Client: My target is a PhoD-like phosphatase metallophosphatase domain-containing protein from leotiomyceta: MQPFWNYHGNANPPSEYGVDKTYYTFRYQGVAFFVLDTRRYRSDNAMVDGPEKTMLGATQLAALKEWLTAESDWKVVVSSVPFTRNWRGPDSADSWSGFLWERDSILDIMKQNGGAVILSGDRHEHATTMFPAKAKGDKPVIEFSTSPLNQFYEPFDRFHKEIEETDVSIYSHPWGSSKFGKVTFDTSQAGRLLVHYDLVVDGVKVWEYDWEAQRY

My starting nanobody is: EVQLVESGGGLVQPGGSLRLSCAASGSDFTIIFTAWYRQAPGKGRELVAGITSRGFTNYADSVKGRFTISRDNAKNTLYLQMNSLRPEDTAVYYCAFIIRDLDDGYANVYWGQGTLVTVSS

Backbone model:
């Protein structure tokens, strides 16, 4: 077992942003990660969406935007709630679909700078979503959203059924099962990041997807 | 520039079948992902079926067992075989390709203009 994975449950790595900060970055094998805290700093979920509503709070948001712009390694943003707006279930306002103004400002920076992928969860399903480039020269962003263990079956596909053209649904596995995602980052070819995602349900690979992250 | 052309829509009675086609044409490109979406009157667009370059398929529950997605890589053509059609399948059907342009490396999603399928007696 690698020593840096001694952290379990309540023990996160110390944040380089301060001892009282719960968001942080780290690197692993040529990939840089920013782990968001989407709970501690947010506006009330019931607040009307707009420039004043924040998921991350001003300080974390500024740190993330600076990191996205300044970080030269391949980037992974980790979110405990999905970025896709395609989830339309009863508590959808608890995810990024309740904070669309701020979400879109983050996605714009990711698309403009490139080299970024989103990993997320918390919806009892897997969803693979592509956020298309808005203009020539921008880069699309992929999100792999997987909920760990789900003991409860729900026809969640009806809540993820309708999509926006801004959030292209590639895959959705709505059923409760023992499932996990395996993400492989391949940086062996200079200037390229190849991301391979395997979805494993009850010990069986049921989906895979290849993505080449784009930097230029 | 990549262009997508859908065909195969039309009027059909309940229980009937249609086969939709979507051909990609243009300059040198790589196709990453292909799918069919549909939009019924007064409703949002929804994923019907998708297929990856490695052959993994994904179907909406409402069409499982009735629709089959397939692709012909030599012709850059995507198909949707729709059997046992129902009135609720009435919609404009759009193909979508996620494509990387080999000339400038630009990648994005490209949408067809849509083909109408009407299931009515």
């Amino acid at each position: 077992m690698q020593p840096f994975w001694n952290y379990h449950g309540n023990a996160n790595p110390p944040s380089e942003y301060g001892v009282d900060k719960t968001y942080y970055t780290f690197r692993y094998q040529g990939v840089a990660f920013f782990v968001l805290d989407t709970r501690r700093y947010r506006s009330d979920n019931a607040m009307v969406d707009g420039p004043e509503k924040t998921m991350l709070g001003a300080t974390q948001l500024a740190a993330l935007k600076e990191w996205l712009t300044a970080e030269s390694d391949w980037k992974v943003v980790v979110s405990s709630v999905p970025f896709t707006r395609n989830w339309r279930g009863p508590d959808s306002a608890d995810s990024w679909s309740g904070f669309l103004w701020e979400r879109d400002s983050i996605l714009d920076i990711m698309k403009q700078n490139g080299g970024a992928v989103i990993l997320s969860g918390d919806r009892h399903e897997h969803a693979t979503t592509m956020f298309p480039a808005k203009a020539k020269g921008d880069k699309p962003v992929i999100e792999f959203s997987t909920s760990p263990l789900n003991q409860f079956y729900e026809p969640f596909d009806r809540f993820h059924k309708e999509i926006e053209e801004t959030d292209v649904s590639i895959y959705s596995h709505p059923w409760g099962s023992s499932k996990f995602g395996k993400v492989t980052f391949d940086t062996s070819q200079a200037g390229r990041l190849l991301v391979h995602y395997d979805l494993v349900v009850d010990g069986v690979k049921v989906w895979e997807y290849d993505w080449e992250a784009q930097r230029y | 520039e990549v262009q997508l052309v859908e065909s195969g829509g039309g009027l059909v009675q309940p229980g009937g079948s249609l086969r939709l086609s979507c051909a990609a044409s243009g300059s040198d490109f790589t196709i990453i992902f292909t799918a069919w979406y549909r939009q019924a009157p007064g409703k949002g667009r929804e994923l019907v079926a998708g297929i990856t370059s490695r052959g993994f398929t994904n179907y909406a529950d409402s069409v499982k067992g009735r629709f089959t997605i397939s692709r012909d890589n030599a012709k850059n053509t995507l198909y949707l075989q729709m059997n046992s059609l129902r009135p609720e399948d009435t919609a404009v059907y759009y193909c979508a390709f996620i494509i990387r342009d080999l000339d400038d490396g630009y990648a994005n999603v490209y949408w067809g203009q849509g083909t109408l399928v009407t299931v009515s007696s």

What is the site like?

Consultant: It combines hydrophobic strand residues, including Met130, Ile170, Trp207 and Tyr209, with acidic Glu208, Asp210 and Glu212, and a loop around Ala133 that meets the binder's CDR3. Structures and binding effects here are predictions from modelled interfaces, not measurements. Numbering is sequential along each chain, without an antibody scheme.

Client: In the binder, what about histidine in place of Thr52 and proline in place of Gly105?

Consultant: That step is predicted to be very damaging. Thr52 in CDR2 rests against target Trp207 and Tyr209, and the Gly105 backbone in CDR3 hydrogen-bonds to target Gln214. The variant has no reliable pose; histidine may crowd the rings, or proline may distort the loop.

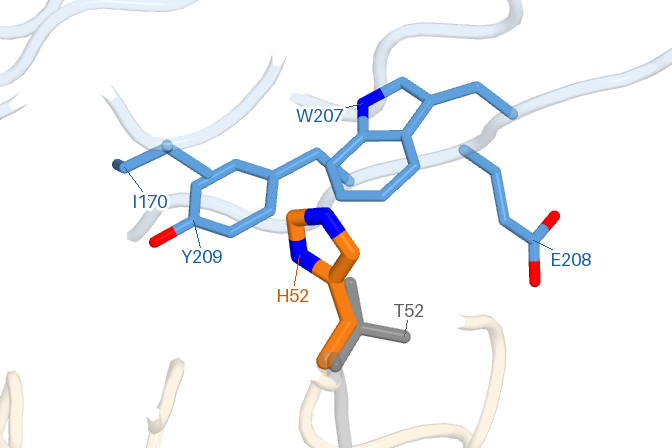
Histidine (orange) in place of Thr52 (gray), overlaid on the earlier pose beside target Trp207 and Tyr209 (blue). Each close-up shows one of several predicted models, with close polar atoms joined by dashes; the text goes by what most predictions agree on, which may be fewer bonds.

Client: Glutamate in place of Arg54 and aspartate in place of Tyr106?

Consultant: The pair ranks far lower. Arg54 in CDR2 forms salt bridges with target Glu208 and Asp210, which would probably repel glutamate. Aspartate removes the CDR3 ring lying against target Gly137. The new contacts are uncertain.

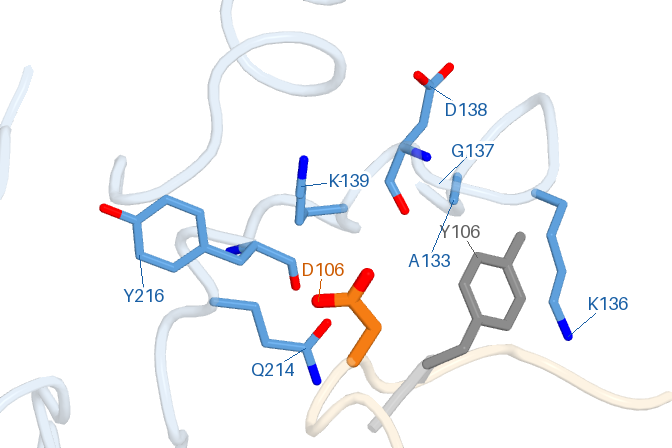
Aspartate in place of Tyr106, overlaid on the earlier pose near target Gly137 and Asp138.

Client: Within CDR3, lysine in place of Arg100 and threonine in place of Asn108?

Consultant: The predicted effect is negative. Arg100 only grazes target Glu212 and Gln214, whereas Asn108 hydrogen-bonds to the backbone of target Ala133. Threonine may not reach that far, though no dependable pose shows this.

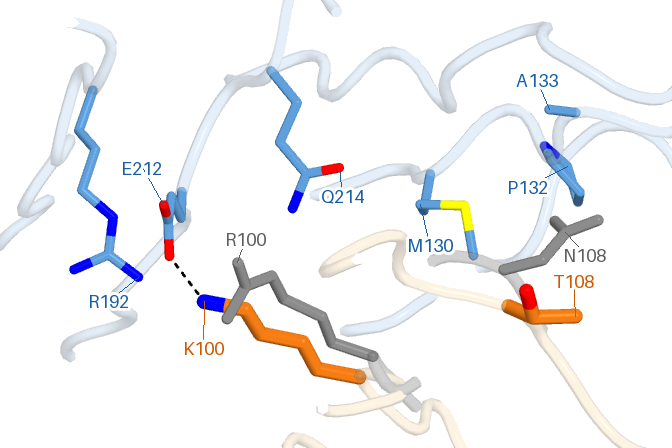
Lysine in place of Arg100 and threonine in place of Asn108, with target Ala133 and Glu212.

Client: Serine in place of Thr52 and arginine in place of Asn108?

Consultant: Together they are predicted to be strongly deleterious. Serine lacks a methyl group that may help packing on target Trp207 and Tyr209, and arginine could be too long beside target Ala133. Neither can be placed confidently.

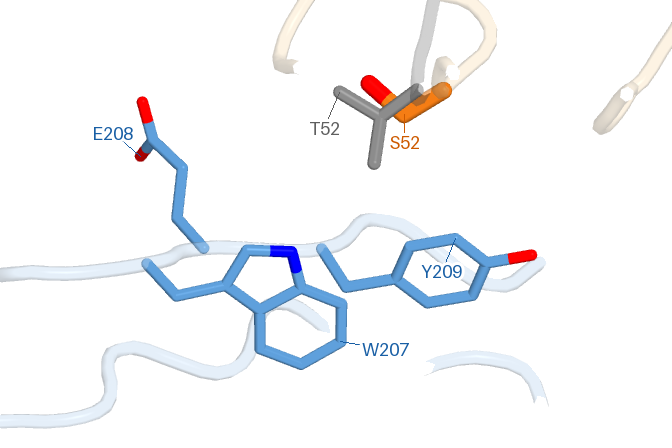
Serine in place of Thr52, with target Trp207 and Tyr209.

Client: Leucine in place of Ile32 and lysine in place of Thr52?

Consultant: This ranks much lower, with no settled pose. Ile32 in CDR1 merely brushes target Tyr209 and Asp210. A long, charged lysine may fit poorly against the target's rings, but its effect cannot be separated from leucine's.

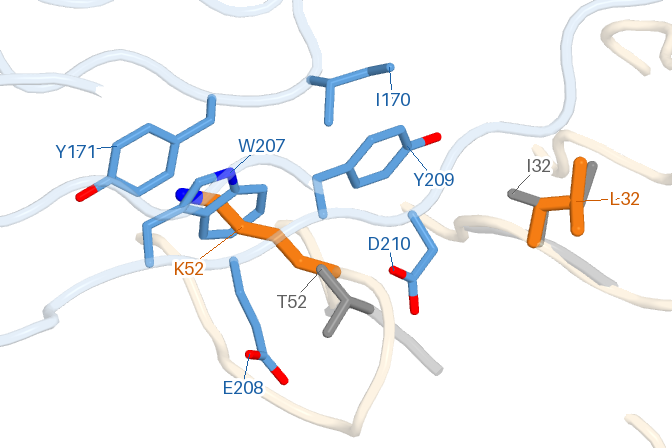
Lysine in place of Thr52 and leucine in place of Ile32, overlaid on the earlier pose near target Trp207 and Tyr209.

Client: Methionine in place of Asn58 and lysine in place of Asp104?

Consultant: The predicted effect is strongly negative. Asn58 in CDR2 lies against target Tyr171, and Asp104 in CDR3 skims target Lys136. Extra bulk or repulsion between lysines could be responsible, although the new arrangement is unclear.

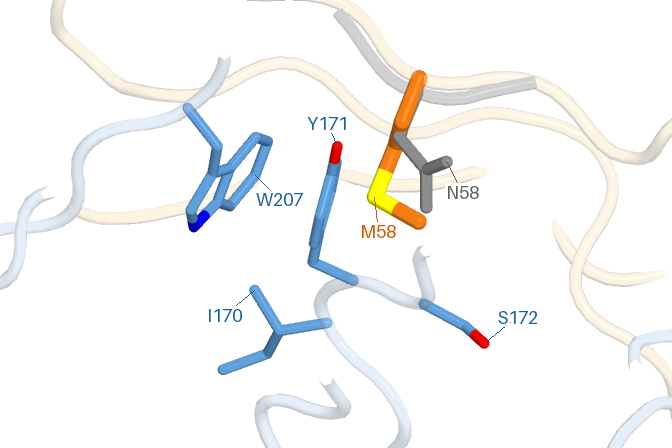
Methionine in place of Asn58, overlaid on the earlier pose near target Tyr171 and Trp207.

Client: Arginine in place of Ile32 and serine in place of Thr34?

Consultant: This step is predicted to be beneficial and becomes the working design. Where isoleucine hardly touched, Arg32 makes a salt bridge with target Glu212, plausibly suiting that acidic edge. CDR1 position 34 has no steady contact either way. Elsewhere, binder Phe33 gains packing on target Trp207, while binder Gly105 loses its hydrogen bond.

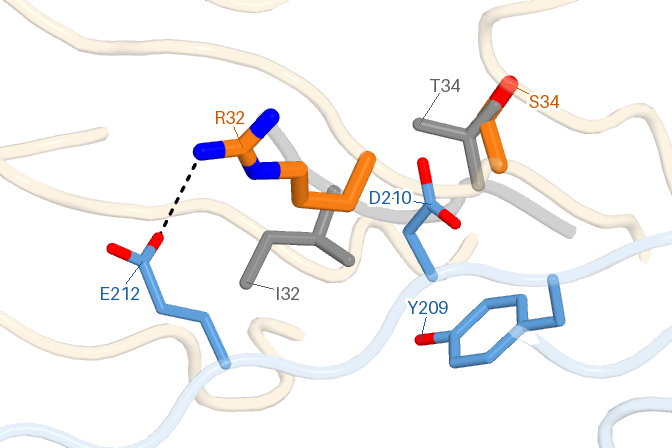
Arginine in place of Ile32 and serine in place of Thr34, with target Asp210 and Glu212.

Client: Tyrosine in place of Arg100 and serine in place of Asp104?

Consultant: That ranks lower than the working design. Arg100, although near target Arg192, now forms a salt bridge with target Glu212 and a hydrogen bond with Gln214. Uncharged tyrosine keeps neither, which may explain the drop. Ser104 gives up only a faint contact with target Tyr216.

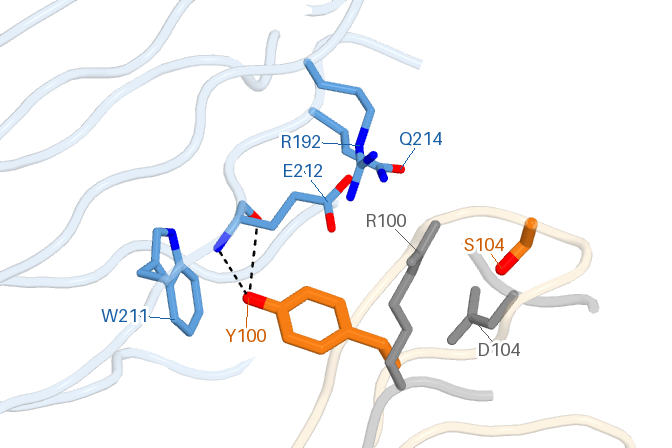
Tyrosine in place of Arg100 and serine in place of Asp104, with target Glu212 and Gln214.

Client: Threonine in place of Asp28 and glutamate in place of Ala107?

Consultant: The combination is predicted to be advantageous, so both mutations stay. In CDR3, the longer Glu107 packs against target Pro140, which alanine scarcely reached, and binder Asp104 gains a salt bridge with target Lys136. Position 28 in CDR1 makes no lasting contact. CDR3 may be better seated, despite some contacts lost by the other loops.

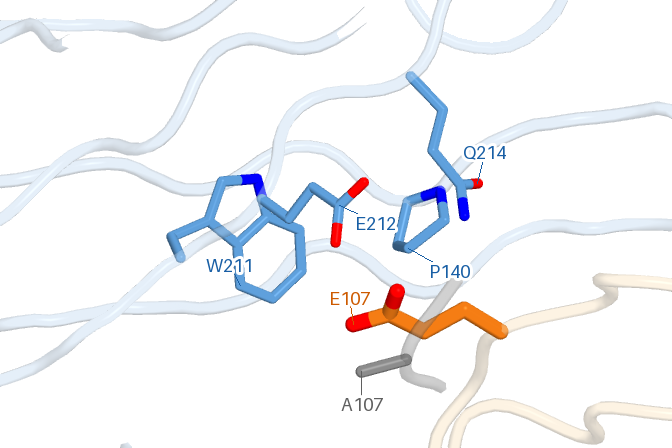
Glutamate in place of Ala107, with target Pro140 and Trp211.

Client: Lysine in place of Arg54 and tyrosine in place of Asn108?

Consultant: This is predicted to be damaging. Arg54 hydrogen-bonds to target His196 and pairs with Glu208 and Asp210; lysine retains only the Asp210 bridge, suggesting that arginine's broad head offers more than charge. Tyr108 still touches target Ala133 but loses the hydrogen bond to its backbone.

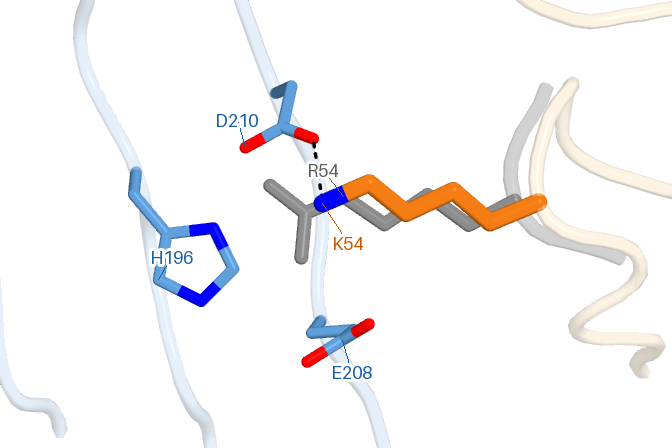
Lysine in place of Arg54, with target His196, Glu208 and Asp210.

Client: Leucine in place of Ile99 and phenylalanine in place of Tyr106?

Consultant: The predicted effect is positive, and both join the working design. Phe106 lies against target Ala133, Ala135 and Lys136 just as tyrosine did, so the hydroxyl seems dispensable. CDR3 position 99 has no steady target contact before or after. The contacts do not explain the gain.

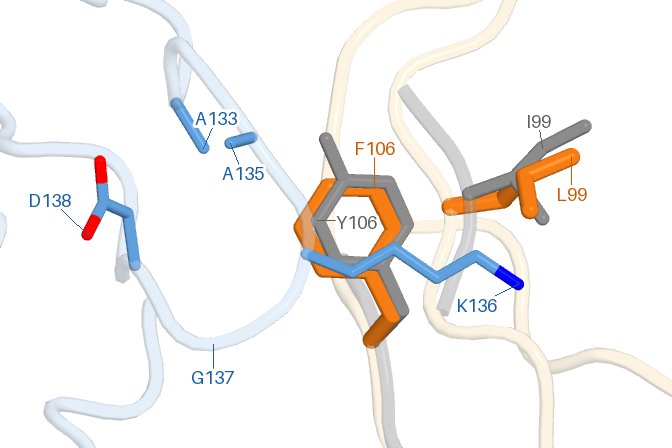
Phenylalanine in place of Tyr106 and leucine in place of Ile99, with target Ala133, Ala135 and Lys136.

Client: Leucine in place of Phe106 and arginine in place of Glu107?

Consultant: The variant ranks far lower and lacks a trustworthy pose. It removes the ring covering the target loop and reverses the charge beside target Pro140. Either could unsettle CDR3 against this lysine-bearing stretch.

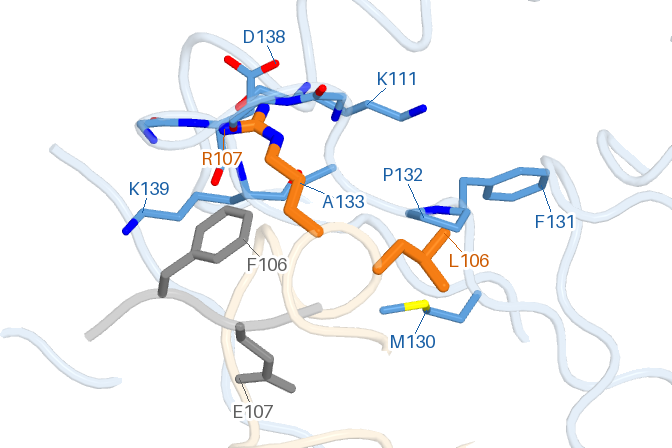
Arginine in place of Glu107 and leucine in place of Phe106, overlaid on the earlier pose near target Ala133 and Lys139.

Client: Tyrosine in place of Arg54 and leucine in place of Gly105?

Consultant: That is predicted to be highly deleterious. Tyrosine cannot make the salt bridge to target Asp210. Gly105, again bonded to target Gln214 in the working design, may need a backbone shape that leucine resists. The resulting pose is uncertain.

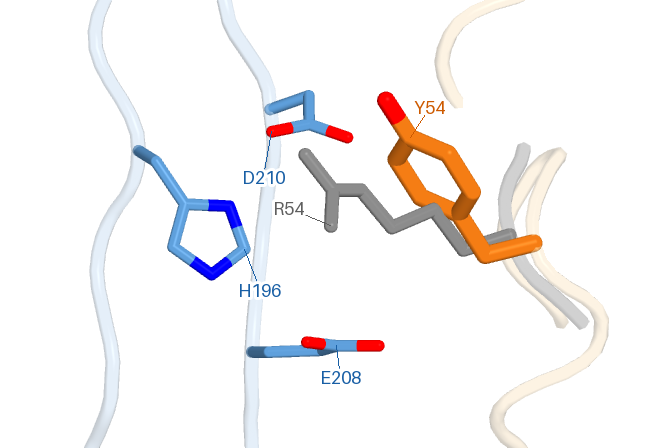
Tyrosine in place of Arg54, overlaid on the earlier pose near target His196 and Asp210.

Client: Proline in place of Arg100 and lysine in place of Asn108?

Consultant: A large negative effect is predicted. Proline loses the salt bridge to target Glu212, and lysine trades the hold on target Ala133 for a glancing touch of Met130. Losing these anchors probably loosens CDR3.

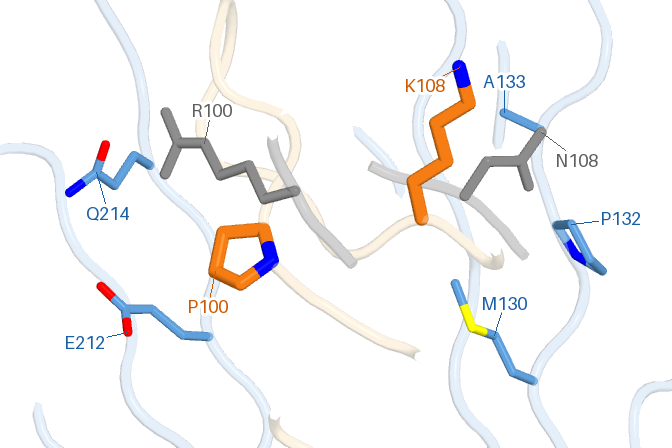
Lysine in place of Asn108 and proline in place of Arg100, with target Ala133 and Glu212.

Client: Tryptophan in place of Phe33 and leucine in place of Val109?

Consultant: This step ranks lower. Trp33 in CDR1 keeps phenylalanine's target partners, Ile170 and Tyr209. Leu109 in CDR3 keeps target Met130 but exchanges Pro132 for Val168, while binder Glu107 leaves target Pro140. The added bulk may shift an already close fit.

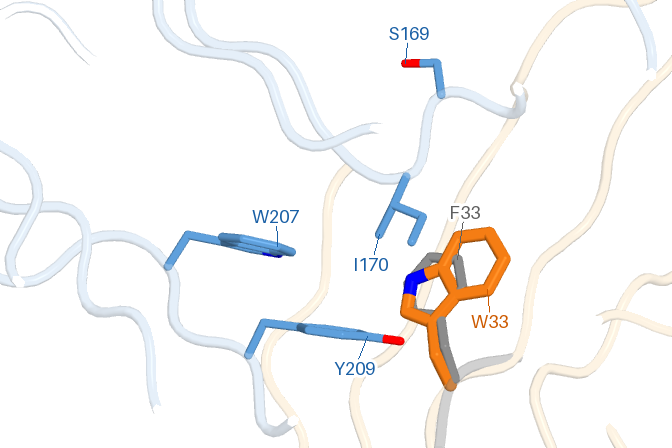
Tryptophan in place of Phe33, with target Ile170 and Tyr209.

Client: Which design is best overall?

Consultant: The one carrying Thr28, Arg32, Ser34, Leu99, Phe106 and Glu107, which ranks far higher than the start and has a confidently predicted interface: EVQLVESGGGLVQPGGSLRLSCAASGSTFTIRFSAWYRQAPGKGRELVAGITSRGFTNYADSVKGRFTISRDNAKNTLYLQMNSLRPEDTAVYYCAFILRDLDDGFENVYWGQGTLVTVSS

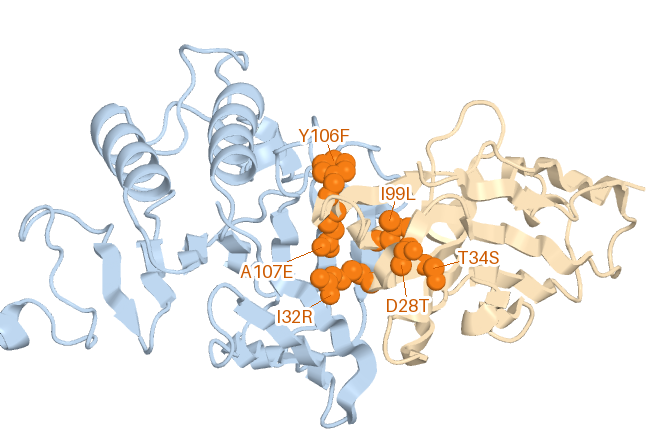
The final complex, with the target pale blue, the binder pale orange and the changed side chains as orange spheres.

Client: What does this target want from a binder?

Consultant: The predictions favor binder Phe33, Phe56, Ile98 and Val109 over the hydrophobic strands, with compact Thr52 and Asn58 against target Trp207. Framework Tyr37, Gly44 and Arg45 add hydrogen bonds to target Ser169, Glu162 and Ile163. The acidic edge suits arginines at binder positions 32, 54 and 100. In CDR3, the predictions favor acidic Asp104, flexible Gly105, aromatic Phe106, the reach of Glu107 and the hydrogen-bonding amide of Asn108.

They disfavor replacing binder Thr52, Arg54, Arg100 or Asn108, even conservatively, and adding bulk at 33, 105 or 109. Every step pairs mutations, so each single-position preference remains an inference.